# Side-chain swaps in a nanobody against a reactive intermediate/imine deaminase

The surface covered by the nanobody was a largely helical face of a reactive intermediate/imine deaminase from the Terrabacteria group, where charged and nonpolar side chains lay close together. All structures and effects on binding described here were computed, and none was measured.

Target sequence: MSAKKTYDGPIAAAGAPYSPVVEANGLVFISGQIPLDPKSRTVVMGDIHEQTKQTLDNLLGALKAAGCGPEDVLKTTIFLTDIGHYGIVNTIYGEVFHTNPPARSAVQVAALPFNVLIEIEAVAVKPD

Starting nanobody (VHH): EVQLVESGGGVVQPGGSLRLSCAASGFSTRDYSSYWYRQAAGIERELIAAISPGGTAHYVDSVKGRFTISRDNSENTMYLQMNSLRAEDTGLYYCARHRLKRVPGGWHLRDIWGQGTLVTVSS

Structure prediction before any mutation:
């Protein structure tokens, strides 16, 4: 039984009751990333395109904290407040997950924290 | 190295048309998404259209039905056909790519822009 390890990603939890990144038994669980600017700690005030870019970059930062890259991701879940954004999200998402993409769900939800348009969580496997 | 060069901008009357071109080098338009942005005076750049590797086009509401993004993969060039132009379409038009780049310890999204081509819609 491997001990649970936790990491901060580019956005620290700052005492909130969650860990940005959790690892055990070679698996890495990444908390839902939102389009928060890591420097200013404020929501990116843009459309779905700008918010998806920031969310994916935050996801890449969280993967880095666990020693993972996009090729190590097994599953993503995309939460949207408007499923009509699916096509634009796909274009940017495909830049990150171009080769051997992970399993995926994409769903519309009633609301997301801070009224953001998109949130993405992921599960990855540690590279050898 | 990845480069993008826009052309085809100019002055046109309202209701007119222009076709912008974006010549790409250092990557294949067949394999990667490409994007058109515009920047009006005093405003940040905004996405207006994108085309996926599979050829599917996406538009923001303000240009739907008036603009068409397309590409010619044999020329490694993408296009923006702009019809029914309005004064609010005036601005610098950029093509772009958002590239996943390896950095020490991980990966990062990096934006690559052309120099822009000016479109002026005036009476």
């Amino acid at each position: 039984m491997s001990a649970k390890k936790t990491y901060d990603g580019p956005i620290a939890a700052a005492g909130a009751p969650y860990s940005p990144v959790v690892e055990a038994n070679g698996l890495v669980f990444i908390s839902g990333q939102i389009p928060l600017d890591p420097k200013s700690r404020t929501v990116v005030m843009g459309d779905i395109h700008e918010q998806t870019k920031q969310t994916l970059d935050n996801l890449l930062g969280a993967l880095k904290a666990a020693g993972c890259g996009p090729e190590d991701v097994l599953k993503t879940t995309i939460f949207l407040t408007d499923i009509g954004h699916y096509g634009i999200v796909n274009t940017i998402y495909g830049e990150v997950f171009h080769t051997n993409p992970p399993a995926r769900s994409a769903v519309q939800v009633a609301a997301l924290p801070f009224n953001v348009l998109i949130e993405i969580e992921a599960v990855a496997v540690k590279p050898d | 190295e990845v480069q993008l060069v826009e052309s085809g901008g100019g002055v046109v009357q309202p209701g007119g048309s222009l076709r912008l071109s974006c010549a790409a080098s250092g990557f294949s338009t067949r394999d990667y998404s490409s994007y058109w942005y515009r920047q009006a005076a005093g405003i940040e750049r905004e996405l207006i259209a994108a085309i996926s590797p599979g050829g599917t086009a996406h538009y923001v509401d303000s240009v739907k039905g008036r603009f068409t993004i397309s590409r010619d993969n044999s020329e490694n060039t993408m296009y923006l056909q702009m019809n029914s132009l309005r004064a609010e379409d005036t601005g610098l038009y950029y093509c772009a790519r958002h590239r996943l780049k390896r950095v020490p310890g991980g990966w990062h999204l990096r934006d690559i822009w052309g120099q822009g081509t000016l479109v002026t819609v005036s009476s």

Numbering is sequential along each chain and follows no antibody scheme. In the starting model, the nanobody's CDR1 and CDR2 loops and nearby framework covered target His49, Gly87, Ile88, Thr91, Ile92 and Glu95. Its CDR3 loop extended over target Lys53, Asp57, Leu60, Lys64, Pro70 and Val96. Each mutant was made from, and compared with, the best design up to that point, termed the working design.

## 1. Ala50Ser and His58Tyr

Together, Ala50Ser and His58Tyr were predicted to weaken binding greatly. In CDR2, Ala50 had grazed target Thr91, while His58 had rested against target Gly87 and Thr91. The mutant could not be placed reliably on the target, and the effects of the added hydroxyl and the larger ring could not be separated. Neither swap was kept.

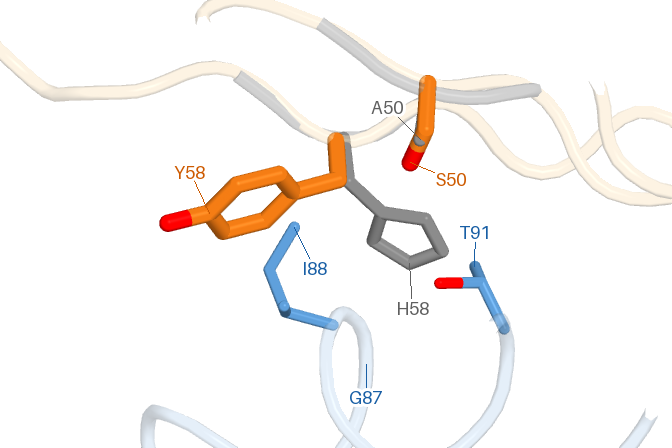
Ala50Ser and His58Tyr overlaid on the earlier pose, with old side chains in gray, new ones in orange, and target Gly87, Ile88 and Thr91 in blue. Each close-up shows one of several predicted models, with close polar atoms joined by dashes; only those that persist from model to model count as bonds in the text.

## 2. Ser33His

Predicted binding by the Ser33His mutant fell far behind that of the working design. Ser33 in CDR1 had been linked to target Glu95 by a backbone hydrogen bond, whereas the mutant had no dependable binding mode. An imidazole ring may have been too bulky so close to the target helix, and serine stayed.

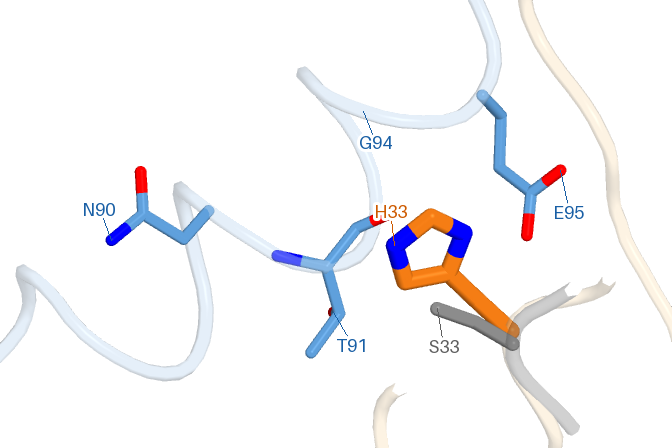
Ser33His overlaid on the earlier pose, beside target Asn90, Thr91, Gly94 and Glu95.

## 3. Leu100Arg

In terms of modelled binding, Leu100Arg was a large step backward. Leu100 in CDR3 had nestled against target Leu60 and Val96, and no convincing complex emerged with arginine. This nonpolar patch probably offered nothing to repay the cost of stripping water from a charged group. The swap was discarded.

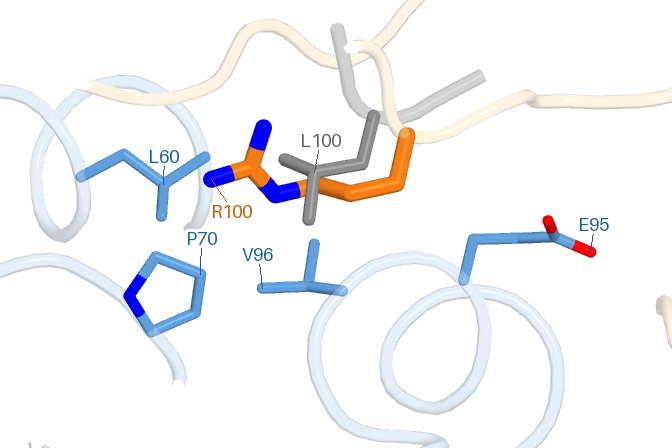
Leu100Arg with target Leu60, Pro70, Glu95 and Val96.

## 4. Trp107Tyr

The Trp107Tyr mutant was predicted to associate with the target more readily than the working design. Trp107 in CDR3 had leaned on target Pro70, and tyrosine lay against both Gly69 and Pro70. Aromatic rings sit well on proline and on the exposed backbone of glycine, and the smaller ring may have fitted this target loop more closely. Tyr107 was carried forward.

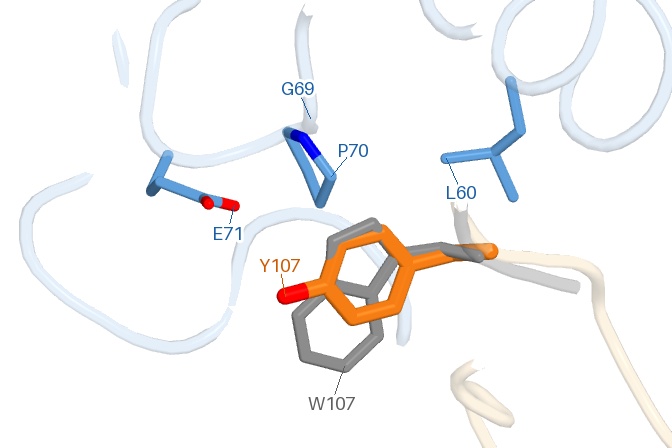
Trp107Tyr with target Leu60, Gly69, Pro70 and Glu71.

## 5. His58Asn

By the calculation, His58Asn was likely an improvement. In the working design, His58 had contacted target Gly87, Ile88 and Thr91. Asparagine kept only the contact with Gly87 but also hydrogen-bonded to its backbone. Elsewhere, the backbone hydrogen bond between nanobody Ser33 and target Glu95 disappeared. A compact amide may have suited the accessible main chain at glycine well enough to outweigh these losses. Asn58 joined Tyr107 in the working design.

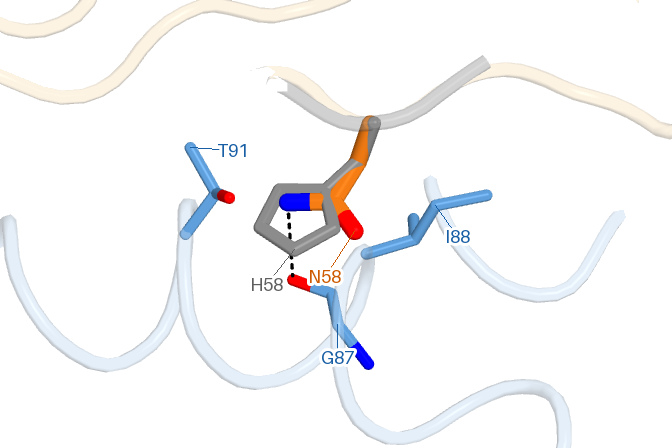
His58Asn with target Gly87, Ile88 and Thr91.

## 6. His98Leu

His98Leu was expected to weaken binding. Nanobody His98, in CDR3, had hydrogen-bonded to target His49 while lying against target Lys53 and Ile92. Leucine preserved that packing and reached target Glu95, but its side chain could not form the bond.

Nanobody Tyr35 also lost its hydrogen bond to target Glu95, and Tyr107 drew away from target Gly69. The backbone bond of nanobody Ser33 returned, and Tyr35 and Leu47 gained contacts with target Ile92 and Ile88, respectively. These gains apparently did not make up for the lost polar interactions, and histidine was retained.

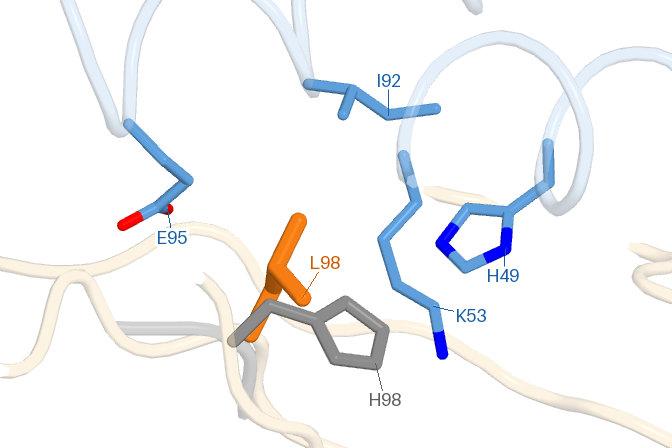
His98Leu with target His49, Lys53, Ile92 and Glu95.

## 7. Tyr35Met and Gly105Glu

Computed binding by the mutant carrying Tyr35Met and Gly105Glu trailed that of the working design by a wide margin. Tyr35 in CDR1 had pressed against target His49 and Thr91 and hydrogen-bonded to Glu95, while Gly105 in CDR3 had only brushed target Lys64. The mutant's position was uncertain. Loss of the tyrosine ring and hydroxyl was a plausible cause, although the glutamate could have contributed. Both swaps were dropped.

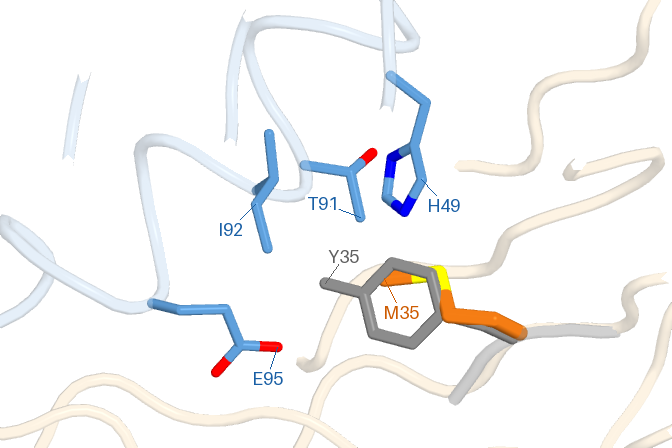
Tyr35Met overlaid on the earlier pose, beside target His49, Thr91, Ile92 and Glu95.

## 8. Tyr59Met and His108Trp

For predicted binding, Tyr59Met with His108Trp was a major loss. Tyr59 in CDR2 had scarcely reached target Ile88, and His108 in CDR3 by then made only glancing contact with target Asp57 and Leu60. These slight contacts did not explain the result, and the mutant gave no trustworthy complex to inspect. The working design was unchanged.

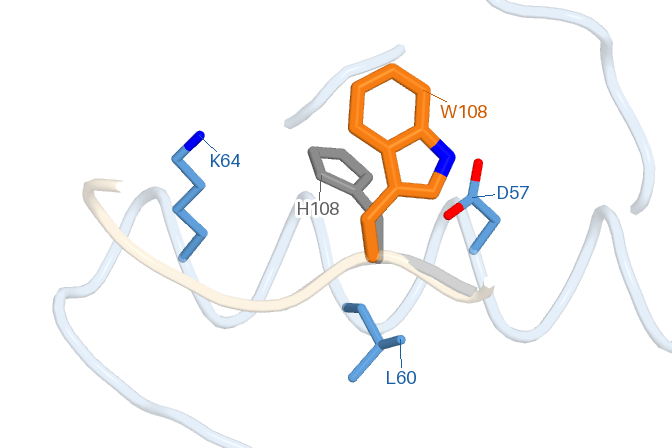
His108Trp with target Asp57, Leu60 and Lys64.

## 9. Gly105Asp

The Gly105Asp mutant was modelled as associating less readily than the working design. Aspartate settled against target Lys64, which glycine had merely skimmed, but formed no salt bridge. Nanobody Ala50 gained contact with target Thr91, and hydrogen bonds appeared from nanobody Ser33 and Tyr107 to target Glu95 and Glu71, respectively. The added contacts did not account for the decline. Glycine, which was kept, may have allowed a more relaxed loop conformation.

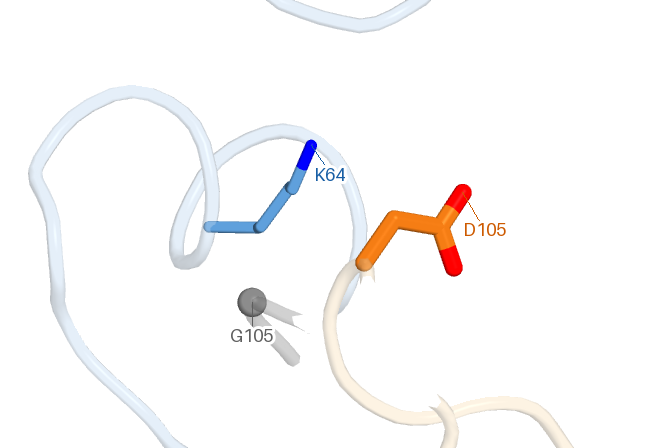
Gly105Asp with target Lys64.

## 10. Ser33Lys and Gly105Gln

Ser33Lys with Gly105Gln was likely a severe setback for modelled binding. In the working design, Ser33 had hydrogen-bonded to target Glu95, and Gly105 had sat at the edge of target Lys64. Although lysine could in principle pair with that glutamate, no reliable bound arrangement was found. Crowding at nanobody position 33, lost flexibility at 105, or both could have been responsible. Neither swap was adopted.

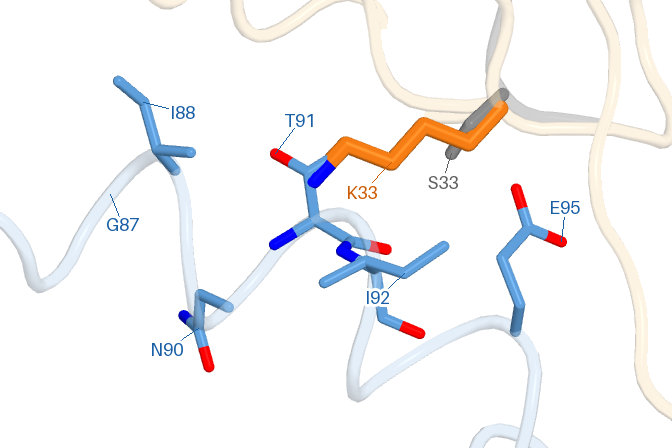
Ser33Lys overlaid on the earlier pose, beside target Gly87, Ile88, Asn90, Thr91, Ile92 and Glu95.

## 11. Leu100Tyr

The prediction for Leu100Tyr was much weaker binding. Leucine had fitted against target Leu60 and Val96, whereas the tyrosine mutant lacked a well-defined placement. Like arginine, tyrosine is longer than leucine and has a polar tip, so the patch appeared to prefer a compact nonpolar partner. Leucine remained.

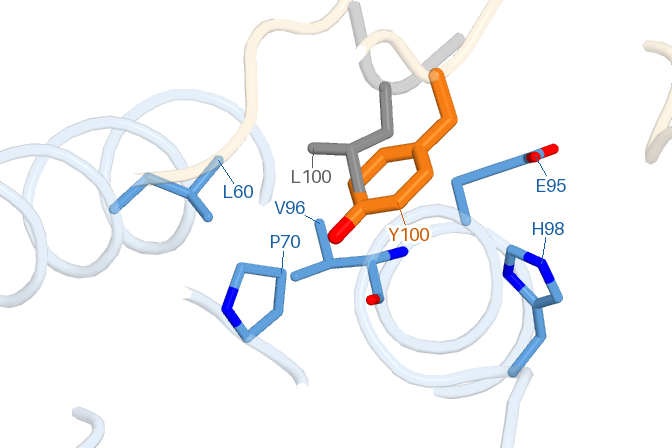
Leu100Tyr overlaid on the earlier pose, beside target Leu60, Pro70, Glu95, Val96 and His98.

## 12. Tyr59Phe and Tyr107Ile

With Tyr59Phe and Tyr107Ile, expected binding lagged far behind that of the working design. Nanobody Tyr59 had been marginal to target Ile88, but Tyr107 had spread across target Leu60, Gly69 and Pro70. No credible complex was obtained. Branched isoleucine may have been a poor substitute for a flat ring, though this mutant did not isolate that swap. The pair was rejected.

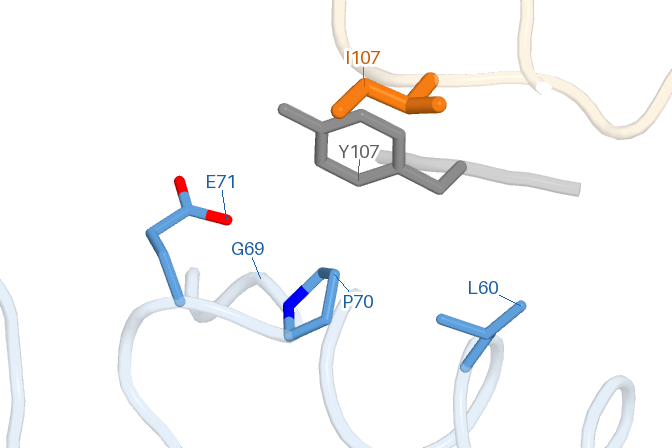
Tyr107Ile overlaid on the earlier pose, beside target Leu60, Gly69, Pro70 and Glu71.

## 13. Tyr59Phe and His108Tyr

In terms of computed binding, Tyr59Phe with His108Tyr was neither a gain nor a loss. Nanobody Phe59 grazed target Ile88 as tyrosine had. Tyr108 kept histidine's light contact with target Leu60 but not with Asp57, and neighboring Leu109 lost its backbone hydrogen bond to that aspartate. The swaps were not kept, but the tolerance of Phe59 here pointed to Tyr107Ile as the likelier problem in the preceding mutant.

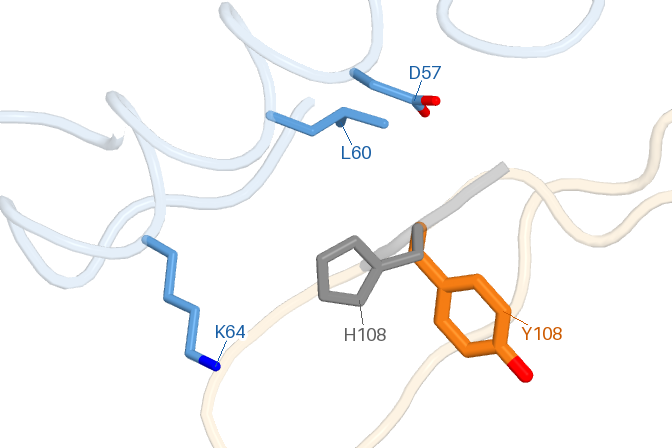
His108Tyr with target Asp57, Leu60 and Lys64.

## 14. Ser33Ala and His108Lys

The mutant combining Ser33Ala and His108Lys was predicted to engage the target more readily than the working design. Alanine gave up serine's hydrogen bond to target Glu95 and lay only lightly against Thr91 and Glu95. Lysine, like histidine, just reached target Asp57 and Leu60, without a salt bridge.

The contacts therefore left the gain unexplained. Alanine kept position 33 small, and a positive charge near target Asp57 might have been favorable, but neither swap could be credited alone. Both entered the working design.

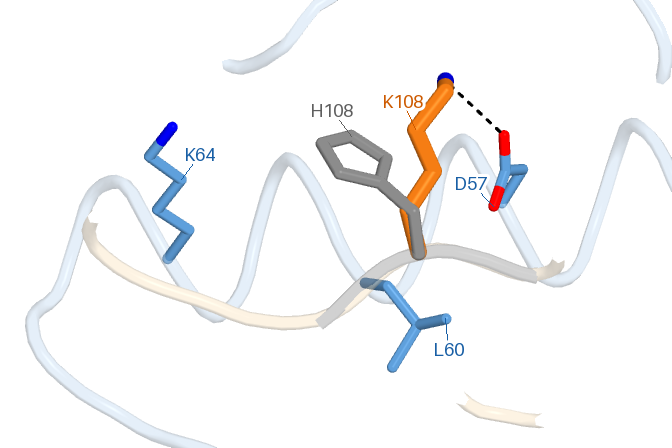
His108Lys with target Asp57, Leu60 and Lys64.

## 15. Pro53Arg

According to the model, Pro53Arg was likely a setback. Pro53 in CDR2 had made no consistent contact with the target. Arginine formed a salt bridge with target Glu95 and both hydrogen-bonded to and rested on the target's own His98. Nanobody Ala33 gained a backbone hydrogen bond to target Glu95 and Leu47 met target Ile88, but Tyr35 lost its bond to that glutamate. Arginine may have competed with the tyrosine, or removing proline may have loosened the loop. Proline was retained.

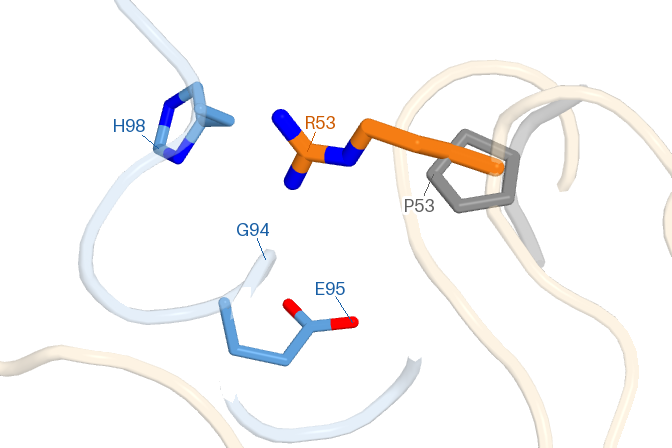
Pro53Arg with target Gly94, Glu95 and His98.

## 16. His98Asp

His98Asp was predicted to weaken binding sharply. Nanobody His98 had combined a hydrogen bond to target His49 with packing against Lys53 and Ile92, and the mutant could not be positioned with any certainty. Despite the nearby lysine, aspartate was perhaps too short to replace those contacts and too costly to bury beside isoleucine. It was not carried forward.

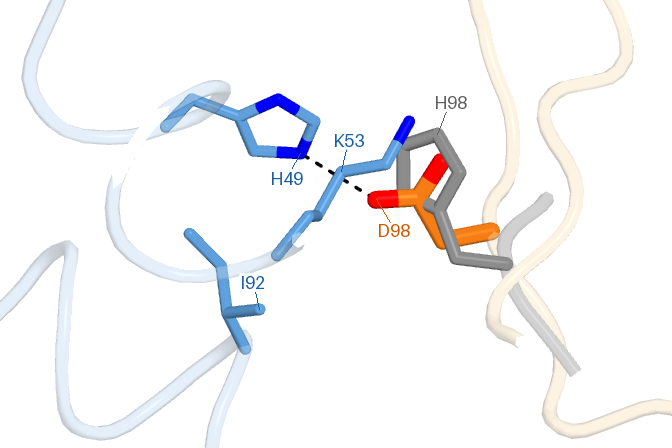
His98Asp with target His49, Lys53 and Ile92.

## 17. Tyr35Asp and Tyr107Arg

Modelled binding with Tyr35Asp and Tyr107Arg fell far short of that of the working design. The swaps removed one ring from target His49 and Thr91, along with its hydrogen bond to Glu95, and another from target Leu60, Gly69 and Pro70. The mutant's binding mode was unresolved. Aspartate may have been repelled by the glutamate, and arginine may have suited its nonpolar surroundings poorly, but their shares were unknown. Both tyrosines stayed.

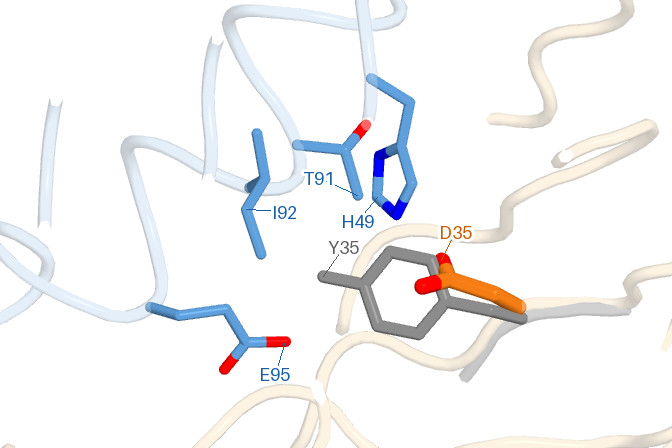
Tyr35Asp overlaid on the earlier pose, beside target His49, Thr91, Ile92 and Glu95.

## 18. Leu100Lys

For expected binding, Leu100Lys was a long step back. The swap replaced leucine's hydrophobic contact with target Leu60 and Val96 with a flexible, charged side chain, and no reliable complex resulted. As with arginine and tyrosine, added length and polarity probably mismatched the patch. The swap was discarded.

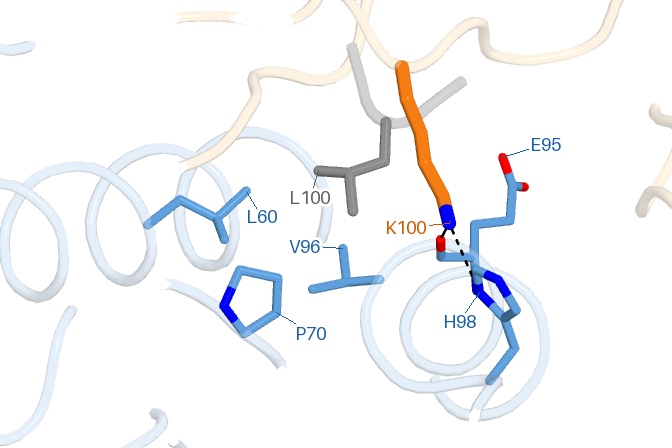
Leu100Lys with target Leu60, Pro70, Glu95, Val96 and His98.

## Final design and preferences of the target

The best design was mutant 14, which carried Ser33Ala, His58Asn, Trp107Tyr and His108Lys. Its predicted binding was far better than that of the starting nanobody, and its interface was modelled with moderate confidence.

Final nanobody: EVQLVESGGGVVQPGGSLRLSCAASGFSTRDYASYWYRQAAGIERELIAAISPGGTANYVDSVKGRFTISRDNSENTMYLQMNSLRAEDTGLYYCARHRLKRVPGGYKLRDIWGQGTLVTVSS

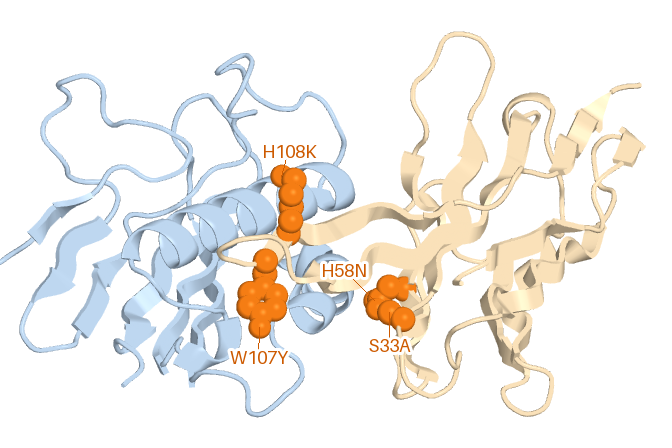
The whole final complex, with the target in pale blue, the nanobody in pale orange and the side chains that differ from the start as orange spheres.

Several supporting positions were never varied. In the final model, framework Tyr37 and Leu47 lay against target His49, with Tyr37 hydrogen-bonding to it and to Glu50. In CDR3, Asp111 formed a salt bridge with target Lys53, while Pro104 and Leu109 made backbone hydrogen bonds to target Lys64 and Asp57, respectively. Leu109 also contacted target Leu56 and Val96.

Among the nanobody positions tested singly, the predictions favored a compact hydrophobic leucine at 100 for target Leu60 and Val96, and a histidine at 98 that could both pack and hydrogen-bond to target His49. They favored tyrosine at 107 over target Gly69 and Pro70, and asparagine at 58 beside target Gly87 and Ile88, although its hydrogen bond was absent from the final model. Evidence drawn wholly or partly from paired swaps supported tyrosine at 35 between target His49 and Glu95, a small residue at 33, glycine at 105, and lysine at 108 alongside Ala33.

The predictions disfavored long, polar or charged side chains at 100, leucine or aspartate at 98, bulk at 33, and mutants lacking a ring at 35 or 107. They also disfavored trading Pro53 or Gly105 for a charge complementary to the target, even when the swap added contacts.